# Nanobody variants against a Rap1a immunity protein domain

The target is a Rap1a immunity protein domain-containing protein from Acetobacteraceae.

Target sequence: MKIARLLALGCVLAAGLPATHASAQRVSRMTGEQLGTLCTKPAGTGICDSYISGVADAGALDHLFVRNAEKDAKDVAAFCITPETPTADMRTKVVGWMKAHREGLSRPAGEVVFTALHESYPCGGGK

Starting nanobody, numbered sequentially along the chain: QVQLQESGGGLVQPGGSLRLSCAASGFTFSDNWMYWVRQAPEKGLEWVSVINEDGSTKYYADSVKGRFTVSRDNAKNTLYLQMNSLKPEDAAQYYCAKDDPDGGIFGFDVRGQGTQVTVSS

In silico complex, binder last:
Amino acid sequence: MKIARLLALGCVLAAGLPATHASAQRVSRMTGEQLGTLCTKPAGTGICDSYISGVADAGALDHLFVRNAEKDAKDVAAFCITPETPTADMRTKVVGWMKAHREGLSRPAGEVVFTALHESYPCGGGK
Amino acid sequence: QVQLQESGGGLVQPGGSLRLSCAASGFTFSDNWMYWVRQAPEKGLEWVSVINEDGSTKYYADSVKGRFTVSRDNAKNTLYLQMNSLKPEDAAQYYCAKDDPDGGIFGFDVRGQGTQVTVSS
Repeated sequence: MKIARLLALGCVLAAGLPATHASAQRVSRMTGEQLGTLCTKPAGTGICDSYISGVADAGALDHLFVRNAEKDAKDVAAFCITPETPTADMRTKVVGWMKAHREGLSRPAGEVVFTALHESYPCGGGK
Repeated sequence: QVQLQESGGGLVQPGGSLRLSCAASGFTFSDNWMYWVRQAPEKGLEWVSVINEDGSTKYYADSVKGRFTVSRDNAKNTLYLQMNSLKPEDAAQYYCAKDDPDGGIFGFDVRGQGTQVTVSS
């Protein structure tokens, strides 16, 4: 059973969620390149930070729901970001990742940000 | 106004090391992400490395990861590339670059003449 498993079940009362594409819910229609360009401009910083924070929050909440609601103690968080981590640090890491992975930026921004956070904030390998 | 001057290239044998420098002027160096890029004969520019304003975030092309180290000294307005375990495929003209304010996430601005790295037995 998956979190799409639980969140889908929790949201399956279905009143507000129409049938959507494929197995995934809507993923950002904005591309990683479009988000990245906003992130490099002062006027885009607010949108950039809000988007990145939203992905970070969603990932952390997904992990909590899987562990608690499904009792899956083996579930591992996709990334480990401490409460003290400044939003600007996350933006710097995501922007740096984008600059280093130009080939993949045509993909949805949510996928790009998630991958960047996964690689930038690993959940410790011991010690 | 923006000037980037690369140095430190030369001839080295496979497995050797070189340290490149990039002297920057005409802009606020410490406010800029900096890049190393390279161009081999008959090839386009290849991105090599990027480093953020304070050097806390660094990325490398897969082809150089583990062998090259980018660093910067903001007090001297200088960018560095330490190249170890050099291979023949690393032979190229090396350029430093800064962000191009008009180029979005992909924009970087190459201004210098570059420095030649030659790797031969």

All structures and outcomes here are inferred from computed models of the complex, not measured.

## Y59V

In the starting design, the first reference, CDR2 residue Tyr59 lies against target Gly96, Trp97, Ala100 and His101, and hydrogen-bonds to Ser120 and the Lys93 backbone. What is the verdict on Y59V?

Unfavourable, with weaker predicted binding. Val59 reaches only Gly96 and Ala100, probably because it is too short to cover the ring's patch.

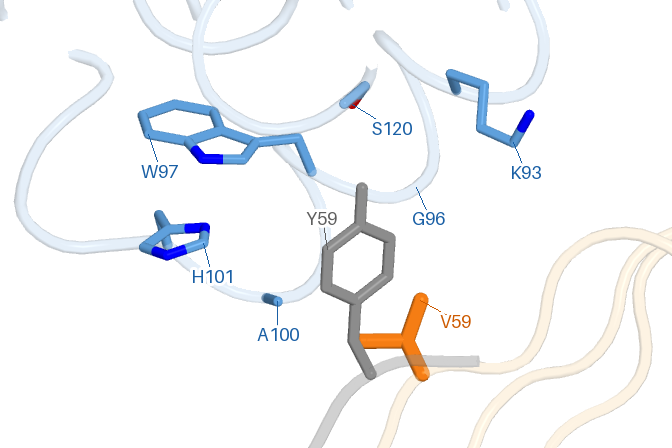
Y59V beside target Lys93, Trp97, His101 and Ser120, with the old side chain gray, the new one orange and target residues blue. These views use one predicted model apiece and draw its polar contacts as dashes; only those that persist from model to model count as bonds in the text.

## D99G/G104D

In CDR3, Asp99 forms a salt bridge with target Lys99, while Gly104 grazes target Thr37 and Thr40. After D99G/G104D, how well does the nanobody bind?

Less well, the prediction suggests. The salt bridge disappears and Asp104 sits near the similarly negative target Glu33; either could explain the decline.

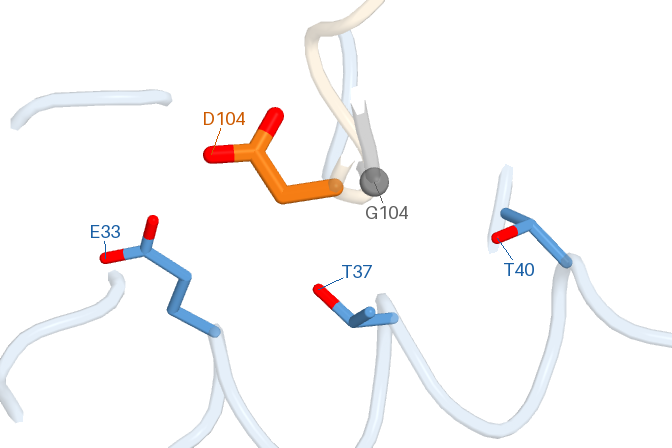
G104D beside target Glu33, Thr37 and Thr40.

## V50E/I105L

Val50 in CDR2 brushes target Lys99, while Ile105 in CDR3 nestles among target Glu33, Gly36, Met98, Lys99 and Leu105. Is V50E/I105L enhancing, neutral or detrimental?

Strongly detrimental to predicted affinity. No reliable bound arrangement emerges, so contacts cannot show which replacement is responsible.

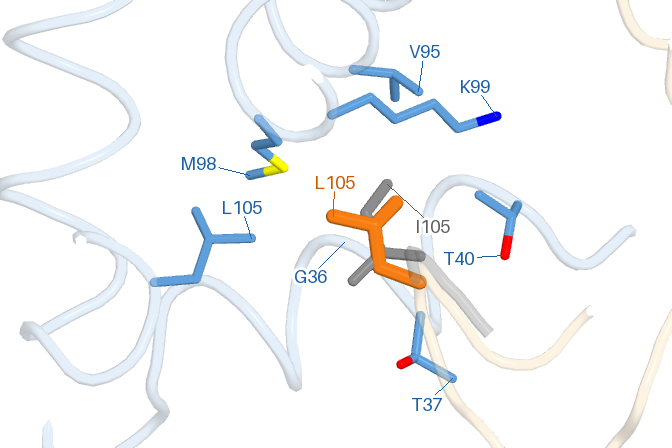
I105L among target Gly36, Met98, Lys99 and Leu105.

## W33Q

Trp33 in CDR1 covers target Thr92, Val95, Gly96 and Lys99. How should W33Q be judged?

Unfavourably: modelled binding weakens, and the nanobody's placement becomes uncertain. A flexible, polar glutamine probably cannot substitute for a broad ring against this helix.

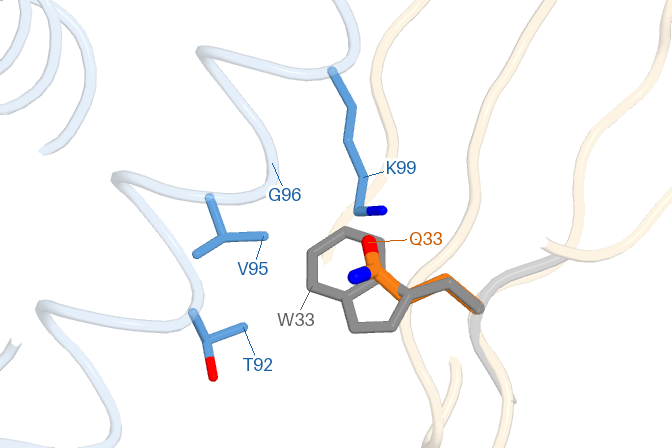
W33Q, overlaid on the reference pose, with target Thr92, Val95, Gly96 and Lys99.

## T57S/Y59L

In CDR2, Thr57 skims target Thr92 and Lys93, and Tyr59 covers the patch around target Trp97. How well does the T57S/Y59L mutant bind?

Much less well, by prediction, and without a dependable pose. Losing the aromatic ring is a plausible cause, although Ser57 may contribute.

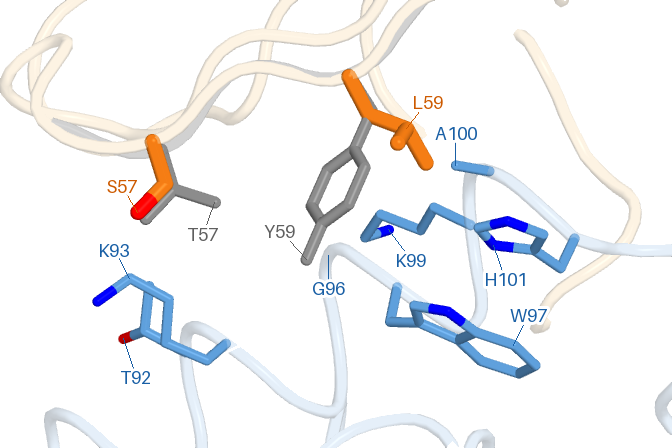
T57S/Y59L, overlaid on the reference pose, with target Thr92, Lys93, Trp97 and His101.

## Y59N

Binder Tyr59 offers both hydrogen bonds and a ring against target Gly96, Trp97, Ala100 and His101. Does Y59N enhance affinity, preserve it or reduce it?

It reduces predicted affinity and leaves the pose unresolved. Asparagine can hydrogen-bond, but presumably lacks the necessary reach and surface.

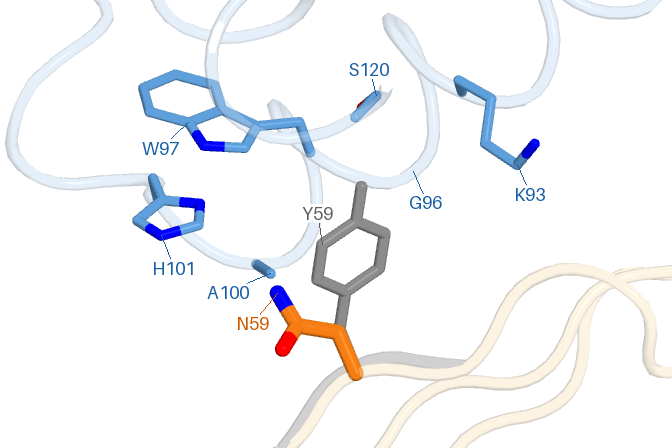
Y59N, overlaid on the reference pose, with target Trp97, His101 and Ser120.

## V50Y/Y59A

Binder Val50 lightly meets target Lys99, while Tyr59 rests against the helix bearing target Trp97. What is the verdict on V50Y/Y59A, which adds one ring and removes another?

Very unfavourable, with far weaker computed binding and no trustworthy pose. Tyr50 apparently cannot compensate for Tyr59, and its bulk might itself interfere.

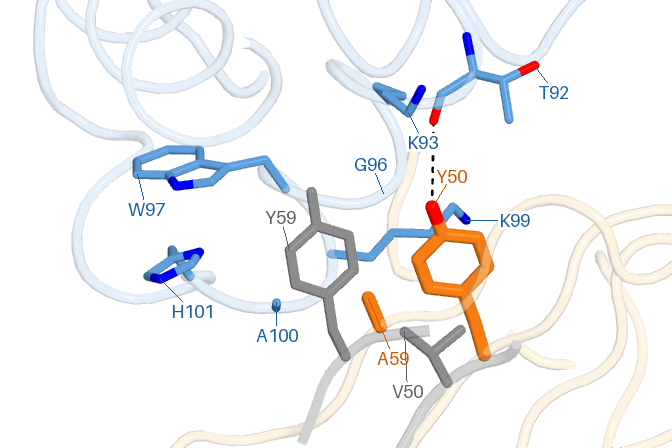
V50Y/Y59A with target Gly96, Trp97, Lys99 and Ala100.

## F106P

Phe106 in CDR3 contacts target Glu33, Arg102 and Leu105, and its backbone hydrogen-bonds to Arg102. After F106P, how well does the nanobody bind?

It is expected to bind far less well, and its position is uncertain. Proline restricts the backbone and lacks an amide hydrogen, which may disrupt the loop's fit.

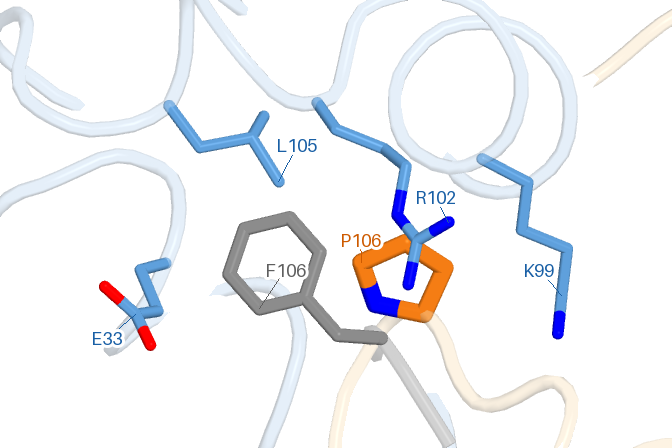
F106P with target Glu33, Arg102 and Leu105.

## Y35F

Tyr35 in CDR1 leans on target Lys99 and hydrogen-bonds to it. Is removing its hydroxyl with Y35F enhancing, neutral or detrimental?

Neutral for predicted affinity, so the reference stays. Phe35 still meets Lys99, although the hydrogen bond, binder Asp99's salt bridge and binder Phe108's contact with target Arg102 disappear. Packing may matter more here than these polar links.

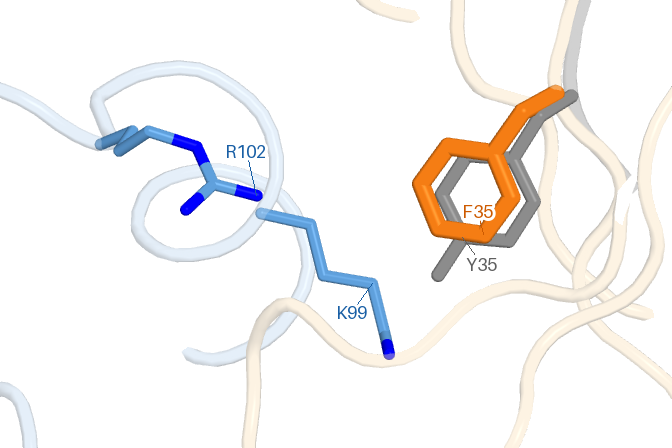
Y35F with target Lys99 and Arg102.

## Y35H/G104S

Binder Tyr35 engages target Lys99, and binder Gly104 lies just within reach of target Thr37 and Thr40. How does Y35H/G104S fare?

Modelled binding is about unchanged, and the starting design remains the reference. His35 rests on Lys99 without the hydrogen bond, while Ser104 grazes target Glu33 and Thr37. Again, a ring at position 35 seems sufficient.

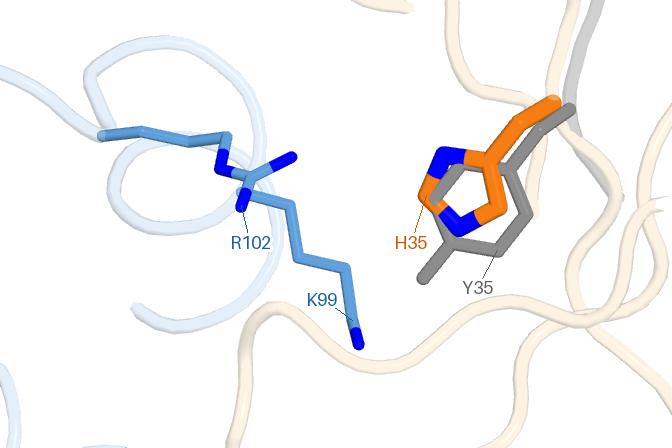
Y35H with target Lys99 and Arg102.

## T57V

Binder Thr57 makes only glancing contact with target Thr92 and Lys93. After T57V exchanges its hydroxyl for a methyl group, how well does the nanobody bind?

Far better, according to the prediction, and this mutant becomes the reference. Val57 settles against both residues, probably because its nonpolar surface suits threonine's methyl group and lysine's hydrocarbon stem. Binder Phe108 loses contact with target Arg102.

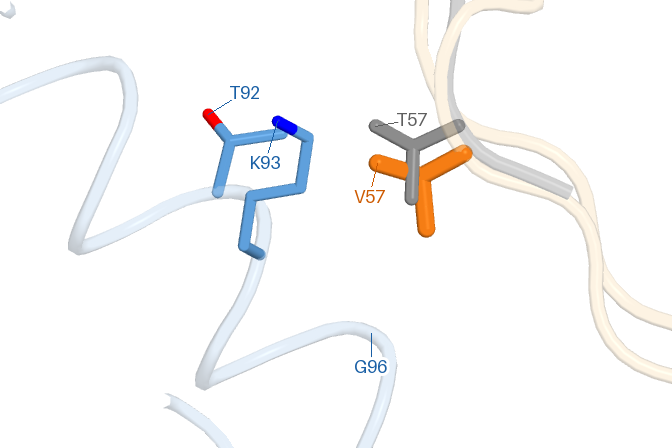
T57V with target Thr92, Lys93 and Gly96.

## F106I

In the reference carrying Val57, binder Phe106 touches target Glu33, Arg102 and Leu105. Should F106I be classed as enhancing, neutral or detrimental?

Enhancing: predicted affinity rises, and the replacement is carried forward. Ile106 lies against Arg102 and restores the backbone hydrogen bond seen in the starting design, while binder Trp47 and Phe108 gain contact with that arginine. The smaller side chain may let its neighbours close around it.

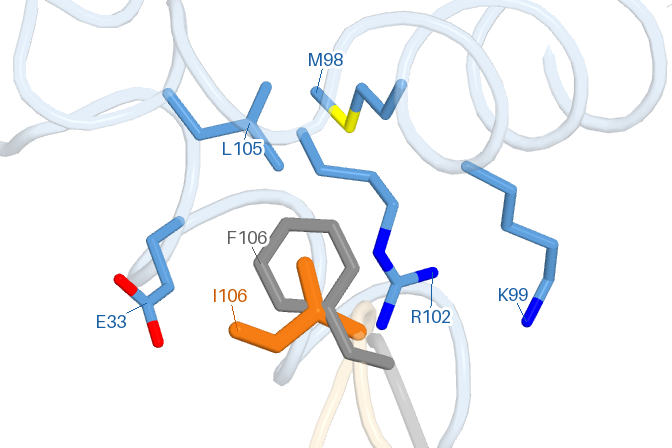
F106I with target Glu33, Met98, Arg102 and Leu105.

## G55S/F108W

Gly55 in CDR2 has no consistent target contact, while Phe108 in CDR3 rests on target Arg102. What is the verdict on G55S/F108W?

Favourable: computed binding improves, and both replacements join the reference. Ser55 still has no lasting partner, Trp108 keeps the Arg102 contact while Trp47 loses it, and binder Ile105 gains target Leu105. A larger ring may suit arginine's flat, charged group, but neither replacement is tested alone.

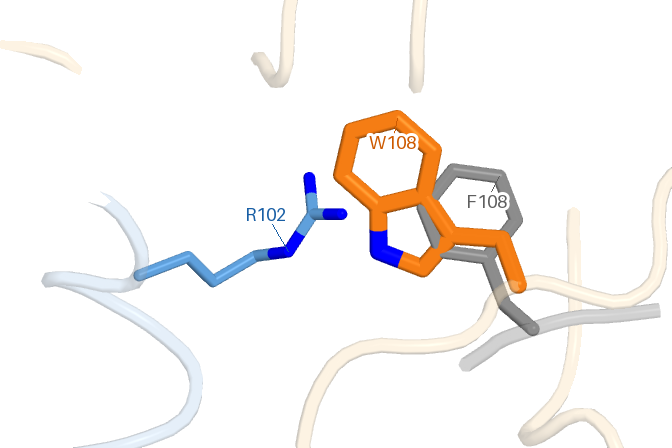
F108W with target Arg102.

## I106P

Binder Ile106 now contacts target Glu33 and Arg102, with a backbone hydrogen bond to the latter. How well does the I106P mutant bind?

Less well than the reference, as modelled. Pro106 touches target Lys99 and Arg102, but the hydrogen bond is gone, as is the one from binder Ile105's backbone to target Thr37. Proline again seems to distort the loop.

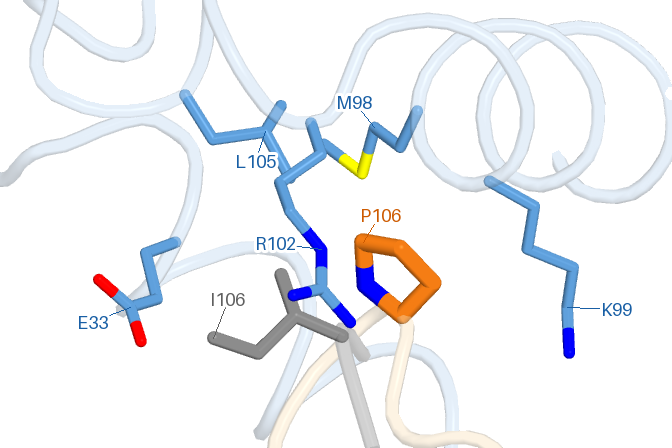
I106P with target Glu33, Lys99 and Arg102.

## W33H/V57E

Binder Trp33 spans target Thr92, Val95, Gly96 and Lys99, and binder Val57 meets target Lys93. Is W33H/V57E enhancing, neutral or detrimental?

Severely detrimental to predicted affinity, with no reliable pose. Although glutamate could in principle pair with Lys93, both replacements sacrifice nonpolar surface, and either might cause the loss.

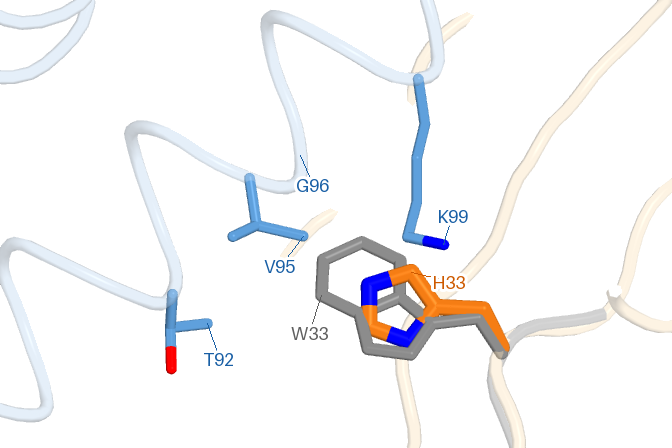
W33H, overlaid on the reference pose, with target Thr92, Val95, Gly96 and Lys99.

## Y59F/I105D

Binder Tyr59 covers target Gly96, Trp97, Ala100 and His101. Binder Ile105 sits among target Glu33, Gly36, Thr40, Met98, Lys99 and Leu105, its backbone hydrogen-bonded to Thr37. How should Y59F/I105D be judged?

Very unfavourably, with much weaker predicted binding. Phe59 loses only His101, whereas Asp105 merely brushes Thr37, and binder Ile106 shifts from Glu33 and Arg102 to Gly36 and Met98. A carboxylate probably fits poorly in this largely nonpolar site near Glu33, though its effect is not isolated.

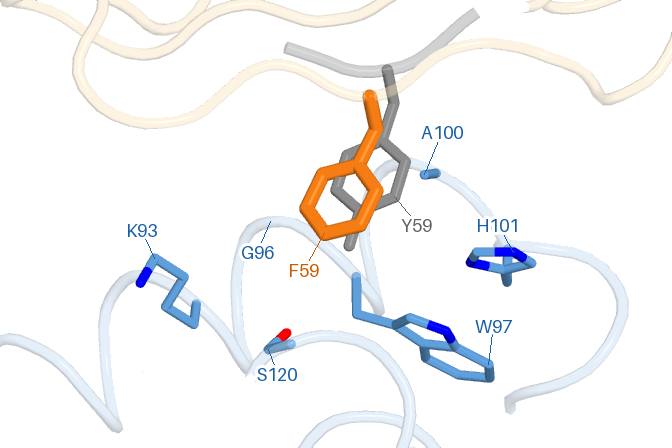
Y59F with target Gly96, Trp97, Ala100 and His101.

## G55S/T57V/F106I/F108W

The best-ranked design carries these four replacements, and its predicted binding is far better than the starting design's.

Final sequence: QVQLQESGGGLVQPGGSLRLSCAASGFTFSDNWMYWVRQAPEKGLEWVSVINEDSSVKYYADSVKGRFTVSRDNAKNTLYLQMNSLKPEDAAQYYCAKDDPDGGIIGWDVRGQGTQVTVSS

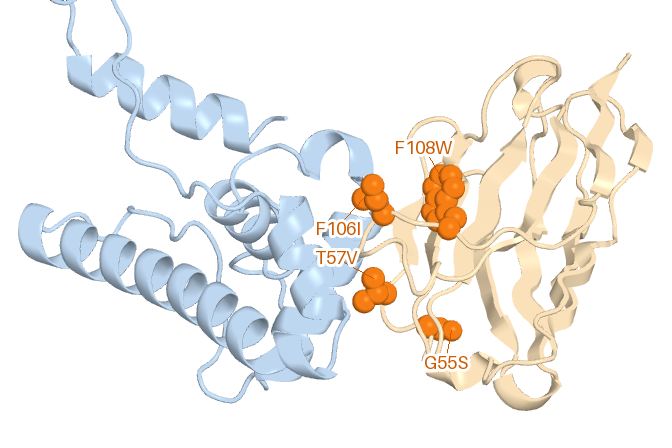
The final complex, with the target pale blue, the binder pale orange and side chains that differ from the start as orange spheres.

What does this target want from a binder? The predictions favour aromatic and nonpolar side chains against its helices: Trp33 and Tyr59 around target Gly96, a compact Val57 against target Lys93, and Ile105 between target Gly36 and Met98. Beside target Arg102, they prefer isoleucine to phenylalanine at binder position 106 and, at least together with Ser55, tryptophan at 108. Binder Tyr35 and Asp99 engage target Lys99, although position 35 tolerates other rings.

The predictions argue against smaller, nonaromatic residues at binder positions 33 and 59, and against proline at 106. Acidic replacements at 50, 57, 104 and 105 also look risky, though each appears only alongside another change.